Side-chain swaps in a minibinder against a sulfurtransferase

The target, a sulfurtransferase from an Omnitrophica bacterium: MPKSFKEFVQEARESGIPEIDAKTLKEKMERGDRFVLIDVRDTEDRENGTIPGAIHLSKGKLELKIADEISDPKEEIVLHCGGGSRSLLAAKSLREMGYENVTSLAGGYRGWKELQ

The starting binder, 77 residues long: SLKTEIISFANQLGYIAELAAKSPAVKKIFEYIAAGKEKKARKLGKEKGISEEEIEKLIRLMKKLIKRYKRIIKKLN

This is the structural model for those sequences.
Amino acid sequence: MPKSFKEFVQEARESGIPEIDAKTLKEKMERGDRFVLIDVRDTEDRENGTIPGAIHLSKGKLELKIADEISDPKEEIVLHCGGGSRSLLAAKSLREMGYENVTSLAGGYRGWKELQ
Amino acid sequence: SLKTEIISFANQLGYIAELAAKSPAVKKIFEYIAAGKEKKARKLGKEKGISEEEIEKLIRLMKKLIKRYKRIIKKLN
């Protein structure tokens, strides 16, 4: 039987991918921390709003395009999607590529919007 | 790298712009800070009932943005 999406995401979480919530992301922005925020949603999902300053690399293009944007494996990257599941998978994928400082936004854009 | 610095700067600028769009008082505070008028920024924040802690965060944030801008411009030369 194929693994369920829920199981697959839980495995990514259990693999040690760090997560932050919207409050922590807001605090990072308020402090002026140096990091790159990447929105991995599909283009149409962004029509209802974006997190300020996020660059867009859809999950389907992320691995192909990430080195064009970030060549230093030590750069802090925060990934987000709509709800936090796809960005966990994306973070695990970038870690496997050698990015050393990749975090997923728990709750995604929806959690960010609710905090605002 | 310079590209990453520009991306991080754009992220911070987007956040600052959103704060300014939500509050005319915050927008004016940022304008005072950019003009080097920090005392006026603090006075306005206090007059508008913004906590000292929040006023300090706004000053620090805008000063960091200006410093990043200057660093990027220097590297383009």

The site ran from the target's helical Lys26, Met29 and Glu30, along a loop and strand from Gly32 to Leu37, with Pro52 and Gly53 alongside and the acidic Asp68, Glu69 and Glu75 at one end. The binder laid its first helix across this surface, with its fourth helix beside target residues 30 to 32. Every structure and outcome here came from a structural model, so the effects are plausible predictions that no experiment has verified.

Variant 1. We begin with Lys3Arg + Gln12Glu. Lys3 had a salt bridge to target Glu69 and a hydrogen bond to the Asp68 backbone, while Gln12 grazed target Gly32. The predicted verdict was a loss against the starting design. The model found no reliable placement for the binder, leaving no contacts to explain why.

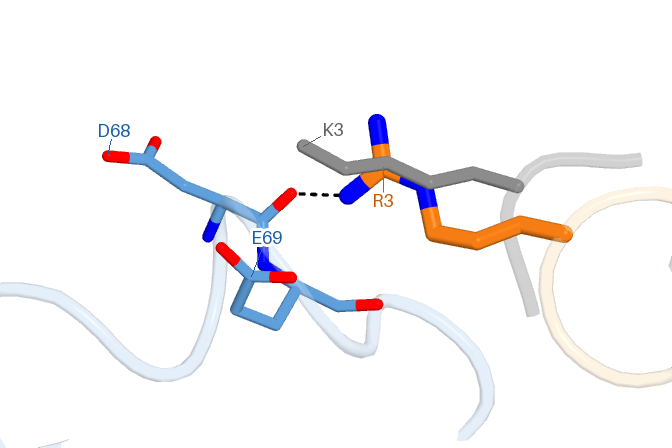
Lys3Arg beside target Asp68 and Glu69, with the old side chain gray, the new one orange and target residues blue. Throughout, dashed lines are the polar contacts of just the one model drawn; a bond that most other predictions lack is treated as absent in the text.

Variant 2. Next came Glu5Asn + Gln12Ile + Tyr15Phe + Leu61Ala. Glu5 and Gln12 skimmed the target; Tyr15 lay against its Lys26, Met29 and Glu30, hydrogen-bonding to the last, and Leu61 also rested on Glu30. In the model, this was a regression from the running best. The binding arrangement was again uncertain, and no single swap could be blamed.

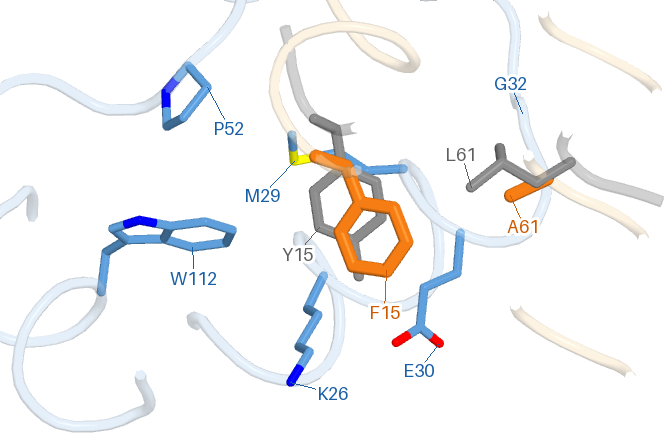
Tyr15Phe + Leu61Ala near target Lys26, Met29, Glu30 and Gly32.

Variant 3. In Tyr15Phe + Glu18Trp, the tyrosine gave up its hydrogen bond to target Glu30, and the glutamate had touched only target Pro52. Predicted binding improved greatly, and this became the running best. Phe15 kept target Met29 and Glu30, while Trp18 spread across Lys26, Pro52, Trp112 and Gln116. A broad indole ring plausibly buried much more surface there than glutamate could, though the two swaps were not tested apart.

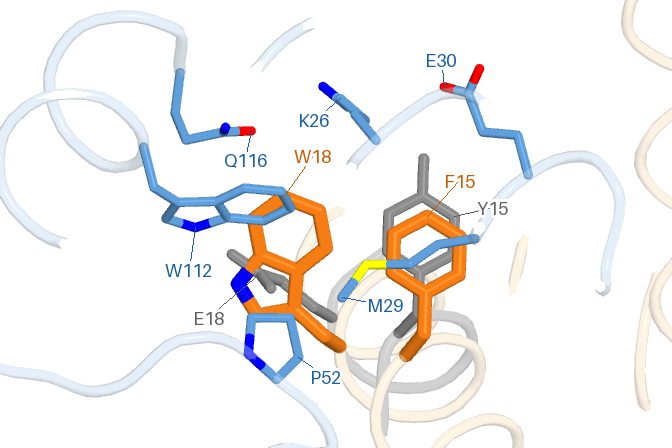
Tyr15Phe + Glu18Trp with target Lys26, Met29, Glu30, Pro52, Trp112 and Gln116.

Variant 4. Now take Ile7Leu + Asn11Thr + Phe15Asn + Arg68Met. On the target, Ile7 had touched Val36, Ile55 and Glu69; Asn11, Gly53; Phe15, Met29 and Glu30; and Arg68, Arg34 and the Gly32 backbone. With these swaps, expected affinity fell sharply. Leu7 added target Ile70, and Thr11 hydrogen-bonded to the Leu37 and Gly53 backbone. But Asn15 kept only Met29, Met68 could not make arginine's hydrogen bond, and Lys3 lost its salt bridge. Those losses probably outweighed the additions.

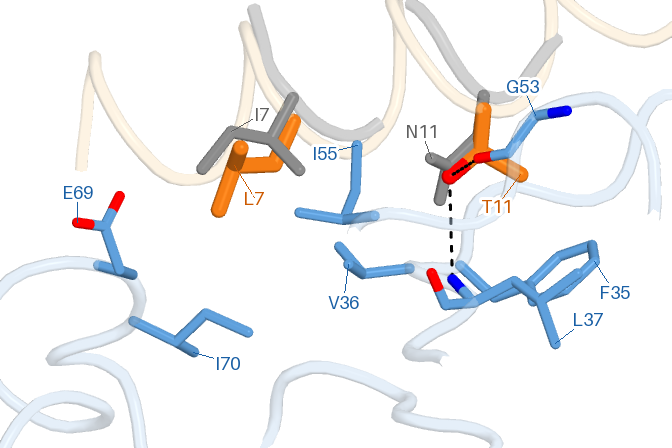
Asn11Thr + Ile7Leu near target Phe35, Val36, Leu37, Gly53, Ile55 and Ile70.

Variant 5. Here we had Lys3Phe + Thr4Ser + Asn11Asp + Lys57Glu. Lys3 and Thr4 had engaged the target's acidic end, Asn11 sat on its Gly53, and Lys57 brushed its Glu30. My read of the prediction was a large loss in affinity. No dependable complex emerged. Removing two positive charges and adding two negative ones may have suited this carboxylate-rich site poorly.

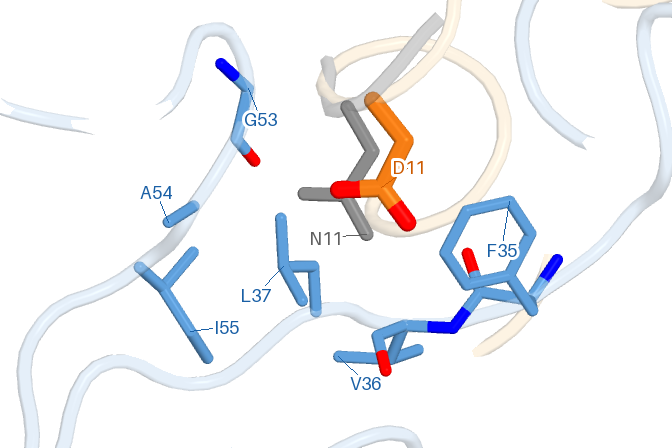
Asn11Asp, overlaid on the earlier design's pose, near target Phe35, Leu37 and Gly53.

Variant 6. Phe15Leu + Leu61Ile changed the ring on target Met29 and Glu30, and a leucine lightly touching that same stretch. The computed verdict was a heavy loss. Leu15 still reached both residues and Ile61 met Glu30, but binder Ile7 lost target Ile55 and Glu69, and binder Lys57 came near the like-charged target Lys26. Perhaps leucine covered the patch less well than a flat ring, shifting the fit.

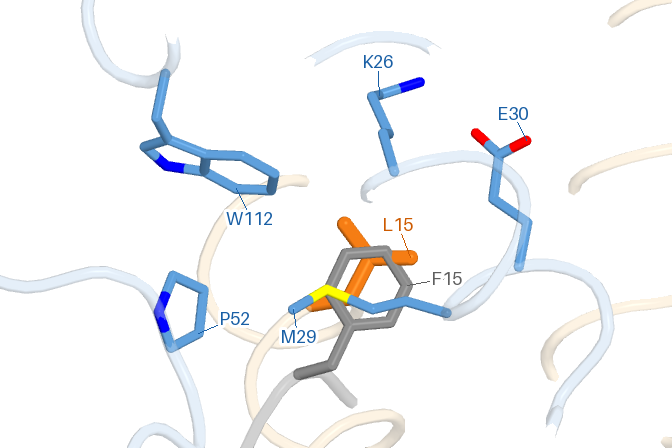
Phe15Leu near target Lys26, Met29 and Glu30.

Variant 7. Lys64Glu + Arg68Lys altered the fourth helix, where Lys64 and Arg68 hydrogen-bonded to the backbone of target Arg31 and Gly32, respectively. The model showed a major regression from the running best. Lys68 kept its bond but left target Arg34, while Glu64 hardly reached Arg31. Glutamate cannot donate a hydrogen bond to a backbone carbonyl, a likely part of the cost.

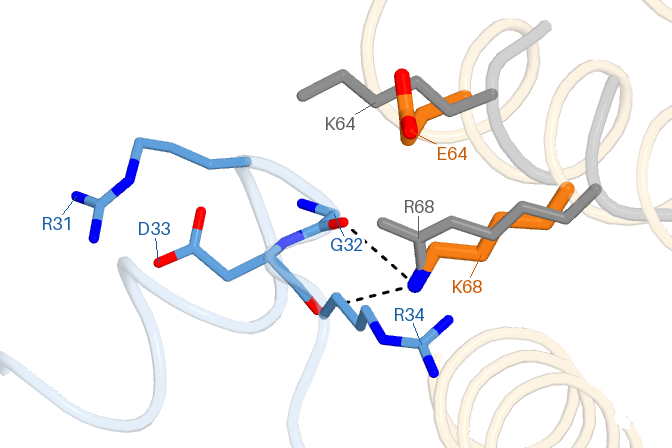
Arg68Lys + Lys64Glu along target Arg31, Gly32, Asp33 and Arg34.

Variant 8. Consider Thr4Val + Asn11Gln + Gly14Ala + Glu53Lys. Thr4 had touched target Glu75 and hydrogen-bonded to the Glu69 backbone, Asn11 lay on target Gly53, Gly14 was barely in contact, and Glu53 had no lasting partner. Modelled binding improved, and all four swaps joined the running best. Val4 nestled against target Ile70 and Glu75, Gln11 hydrogen-bonded to the backbone of Phe35 and Leu37, and binder Lys57 paired with target Glu30. Ala14 and Lys53 added no firm contact. Glutamine's extra reach and alanine's preference for helices could both have helped, but the credit was shared.

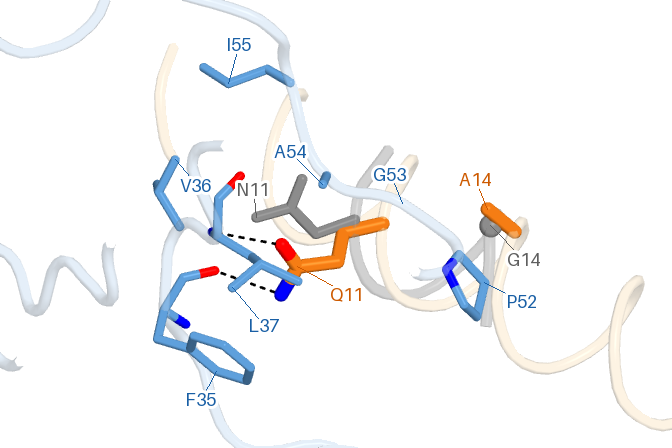
Asn11Gln + Gly14Ala beside target Phe35, Leu37, Pro52 and Gly53.

Variant 9. Val4Thr + Phe15Tyr replaced the valine on target Ile70 and Glu75 and the ring on target Met29 and Glu30. Predicted affinity dropped steeply. Thr4 lost Ile70, and binder Ser1 lost a backbone hydrogen bond to Glu75. Tyr15 kept the same neighbours without forming a hydrogen bond, so its hydroxyl may have shed water for no return.

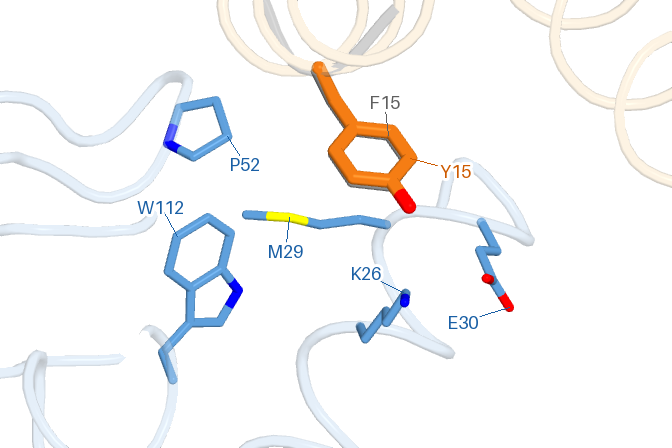
Phe15Tyr near target Lys26, Met29 and Glu30.

Variant 10. Then came Lys3Leu + Phe15Ile. Lys3 had touched target Glu69 and hydrogen-bonded to the Asp68 backbone; Phe15 covered target Met29 and Glu30. I read the prediction as a probable loss in affinity. Leu3 retained Glu69 but had no donor for the bond, and Ile15 reached only Met29. Either deficit could have mattered.

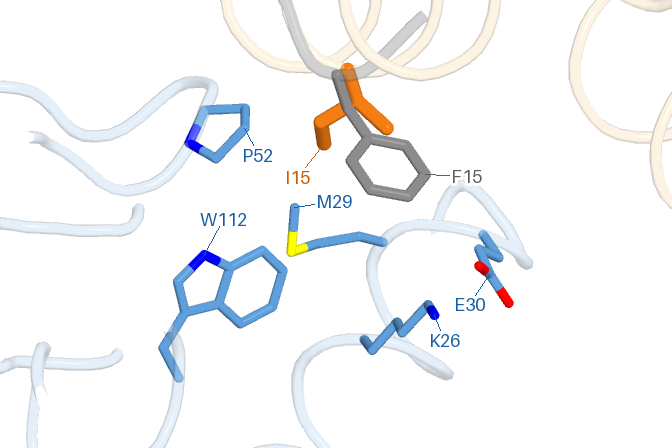
Phe15Ile beside target Met29, Glu30 and Pro52.

Variant 11. In Ser8Val + Ile33Val, the serine had skimmed target Asp33, Arg34 and Phe35, and the isoleucine, in the binder's second helix, had no steady partner on the target. The predicted verdict was a gain, and both swaps were carried forward. Val8 settled against target Arg34, which also formed a salt bridge with binder Glu5, while Val33 stayed out of contact. Valine probably suited the nonpolar stem of that arginine, although an indirect effect of Val33 remained possible.

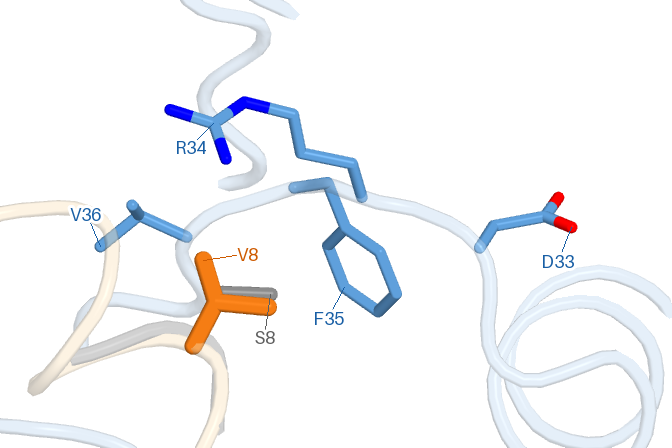
Ser8Val beside target Asp33, Arg34, Phe35 and Val36.

Variant 12. Val4Thr + Phe15Tyr was applied to this new running best, where Val4 still touched target Ile70 and Glu75, and Phe15 target Met29 and Glu30. The computed result was a regression. Thr4 again lost Ile70, and Tyr15 gained nothing. Binder Trp18 and Leu61 lost target Lys26 and Glu30, respectively, suggesting that the packing around the ring had loosened.

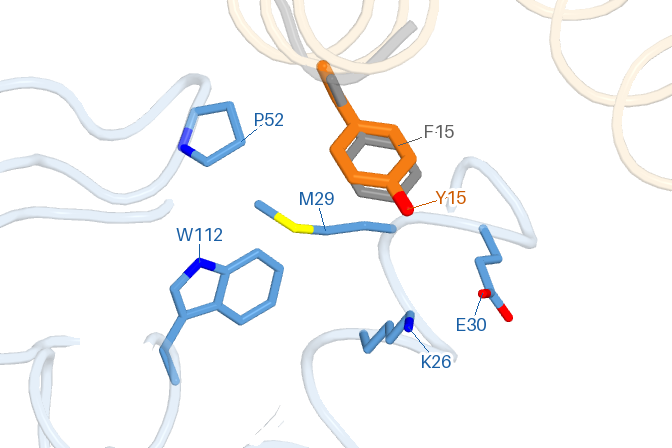
Phe15Tyr with target Lys26, Met29, Glu30 and Trp112.

Variant 13. Lys3Arg + Val4Thr changed the lysine bound to target Asp68 and Glu69 and the valine on target Ile70 and Glu75. Predicted binding held about steady, and the running best stayed. Arg3 preserved the hydrogen bond and salt bridge, while Thr4 traded Ile70 for a hydrogen bond to the Glu69 backbone. That tolerance cast suspicion on Tyr15 in the preceding variant, unless Arg3 was compensating here.

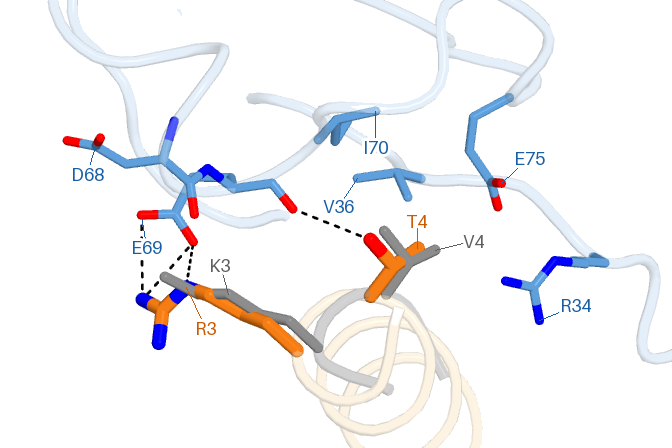
Val4Thr + Lys3Arg near target Asp68, Glu69, Ile70 and Glu75.

Variant 14. Next was Ala14Thr + Phe15Tyr, with Ala14 resting on target Pro52 and Phe15 on target Met29 and Glu30. Expected affinity fell. Thr14 added target Gly53 and Tyr15 added Pro52, but Trp18 lost target Lys26 and Lys3 lost its salt bridge. The extra bulk may have nudged the helix out of position.

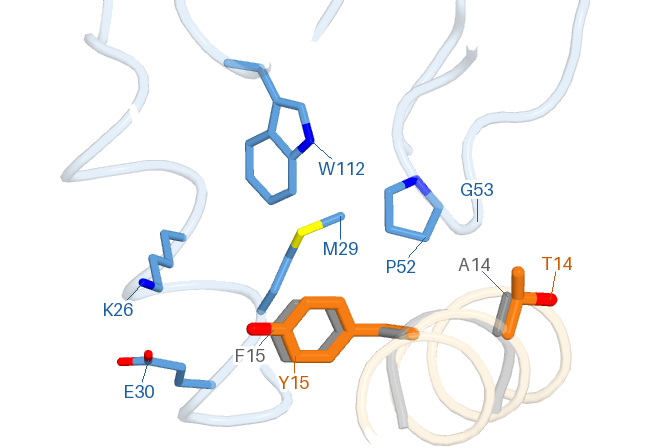
Phe15Tyr + Ala14Thr near target Met29, Glu30, Pro52 and Gly53.

Variant 15. Gln11Ile + Phe15Tyr exchanged the amide bonded to the backbone of target Phe35 and Leu37, along with the ring on Met29 and Glu30. My read of the model was a severe loss in affinity. Ile11 lay against target Phe35, Val36 and Gly53, Tyr15 kept the ring's contacts, and Trp18 again lost Lys26. Isoleucine probably covered backbone groups that it could not hydrogen-bond with.

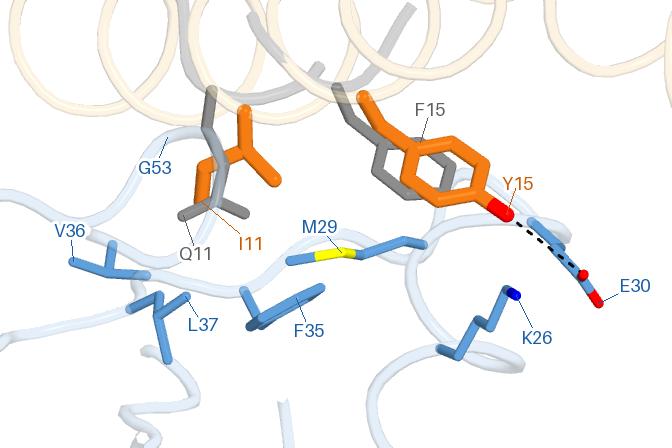
Gln11Ile + Phe15Tyr with target Met29, Glu30, Phe35, Leu37 and Gly53.

Variant 16. In Phe15Asp + Leu61Tyr, both old residues had touched target Glu30, and Phe15 also touched Met29. The modelled verdict was a loss. Asp15 kept only Met29, while Tyr61 spread over target Met29, Glu30 and Gly32. The added ring apparently could not make up for replacing Phe15 with a small acid near a target glutamate.

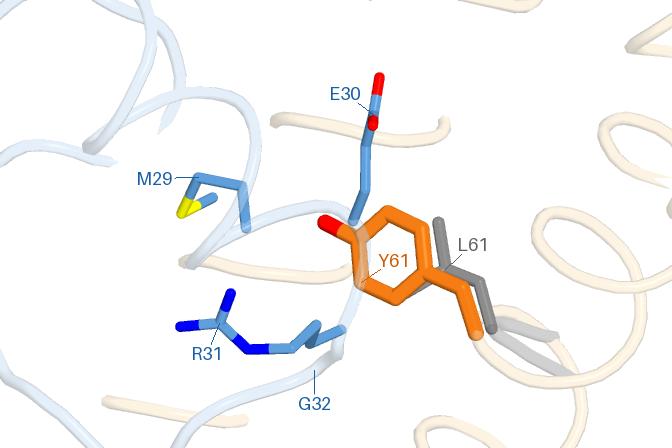
Leu61Tyr beside target Met29, Glu30, Arg31 and Gly32.

Variant 17. Ile7Tyr + Gln12His replaced an isoleucine on target Val36 and a glutamine hydrogen-bonded to the target's Gly32 backbone. The prediction showed essentially no change from the running best, which was retained. Tyr7 moved to target Ile55 and Glu69, hydrogen-bonding to the latter, while His12 only brushed Gly32. One bond gained may have offset one lost.

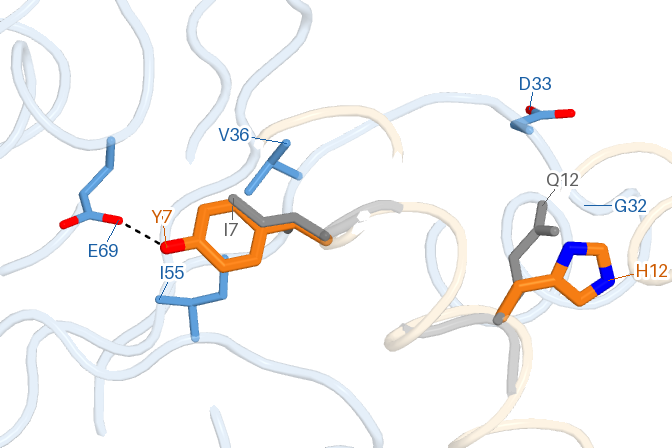
Ile7Tyr + Gln12His near target Gly32, Val36, Ile55 and Glu69.

Variant 18. Now consider Ser1Asn + Val4Thr + Ile7Leu + Phe15Tyr. On the target, Ser1 had grazed Glu75, Val4 touched Ile70 and Glu75, Ile7 touched Val36, and Phe15 covered Met29 and Glu30. Computed binding worsened. Asn1 hydrogen-bonded to target Ser71 and Leu7 shifted to Ile55, but Thr4 lost Ile70, Lys3 its salt bridge, and Trp18 its contact with Lys26. Tyr15 added nothing and remained a suspect, though never an isolated one.

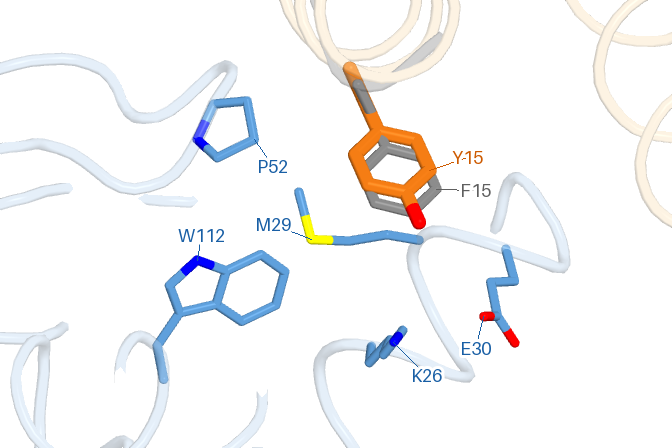
Phe15Tyr near target Met29, Glu30, Pro52 and Trp112.

Variant 19. Gln11Ser + Gln12Glu + Ala14Pro + Arg68Lys changed three residues hydrogen-bonded to the target backbone, at Phe35, Leu37 and Gly32, and the alanine on target Pro52. Predicted affinity fell a long way, and the model could not place the binder with confidence. Proline likely disrupted the main binding helix, and losing both glutamine amides may have compounded that.

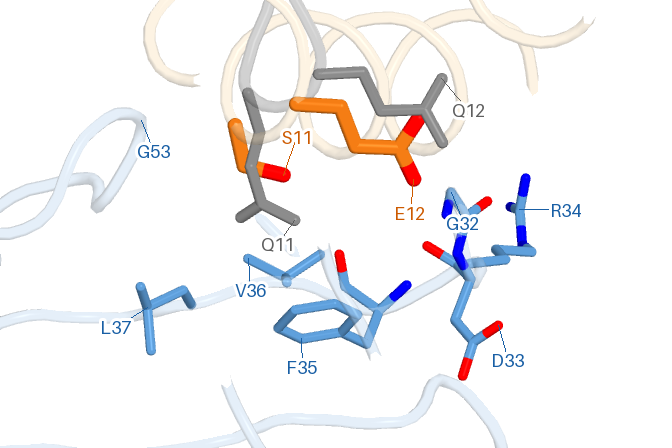
Gln11Ser + Gln12Glu, overlaid on the earlier design's pose, near target Gly32, Phe35 and Leu37.

The best design overall was variant 11, carrying Thr4Val + Ser8Val + Asn11Gln + Gly14Ala + Tyr15Phe + Glu18Trp + Ile33Val + Glu53Lys. It was predicted to bind far better than the start, with a confidently modelled interface.

Its sequence: SLKVEIIVFAQQLAFIAWLAAKSPAVKKIFEYVAAGKEKKARKLGKEKGISEKEIEKLIRLMKKLIKRYKRIIKKLN

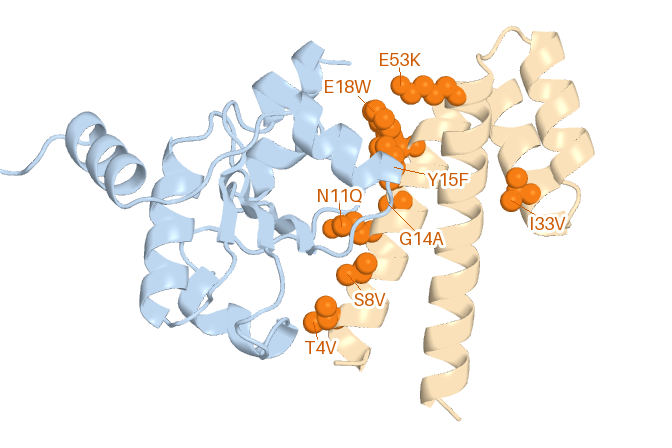
The whole final complex, target pale blue and binder pale orange, with side chains that differ from the start as orange spheres.

So what did this target want? Bearing in mind that swaps always came in groups, the predictions favored two aromatic rings on the binder's first helix: Trp18 against target Lys26, Pro52, Trp112 and Gln116, and Phe15 on target Met29 and Glu30. They favored small nonpolar residues nearby, Val8 on target Arg34 and Ala14 on target Pro52.

They also favored hydrogen-bond donors facing the target's backbone: Gln11 to Phe35 and Leu37, Lys64 to Arg31, and Gln12 and Arg68 to Gly32. Matching charges completed the interface, with lysine or arginine at binder position 3 for target Glu69, Lys57 for target Glu30, and Glu5 for target Arg34. Binder positions 4 and 7 seemed more flexible, accepting threonine and tyrosine in some combinations.

The predictions argued against replacing Phe15, even with tyrosine, since every variant that did so fared worse. They likewise disfavored designs that removed the positive charge at binder position 3, put acids at 11, 12, 57 or 64, gave up the Gln11 amide, or set proline inside the binding helix.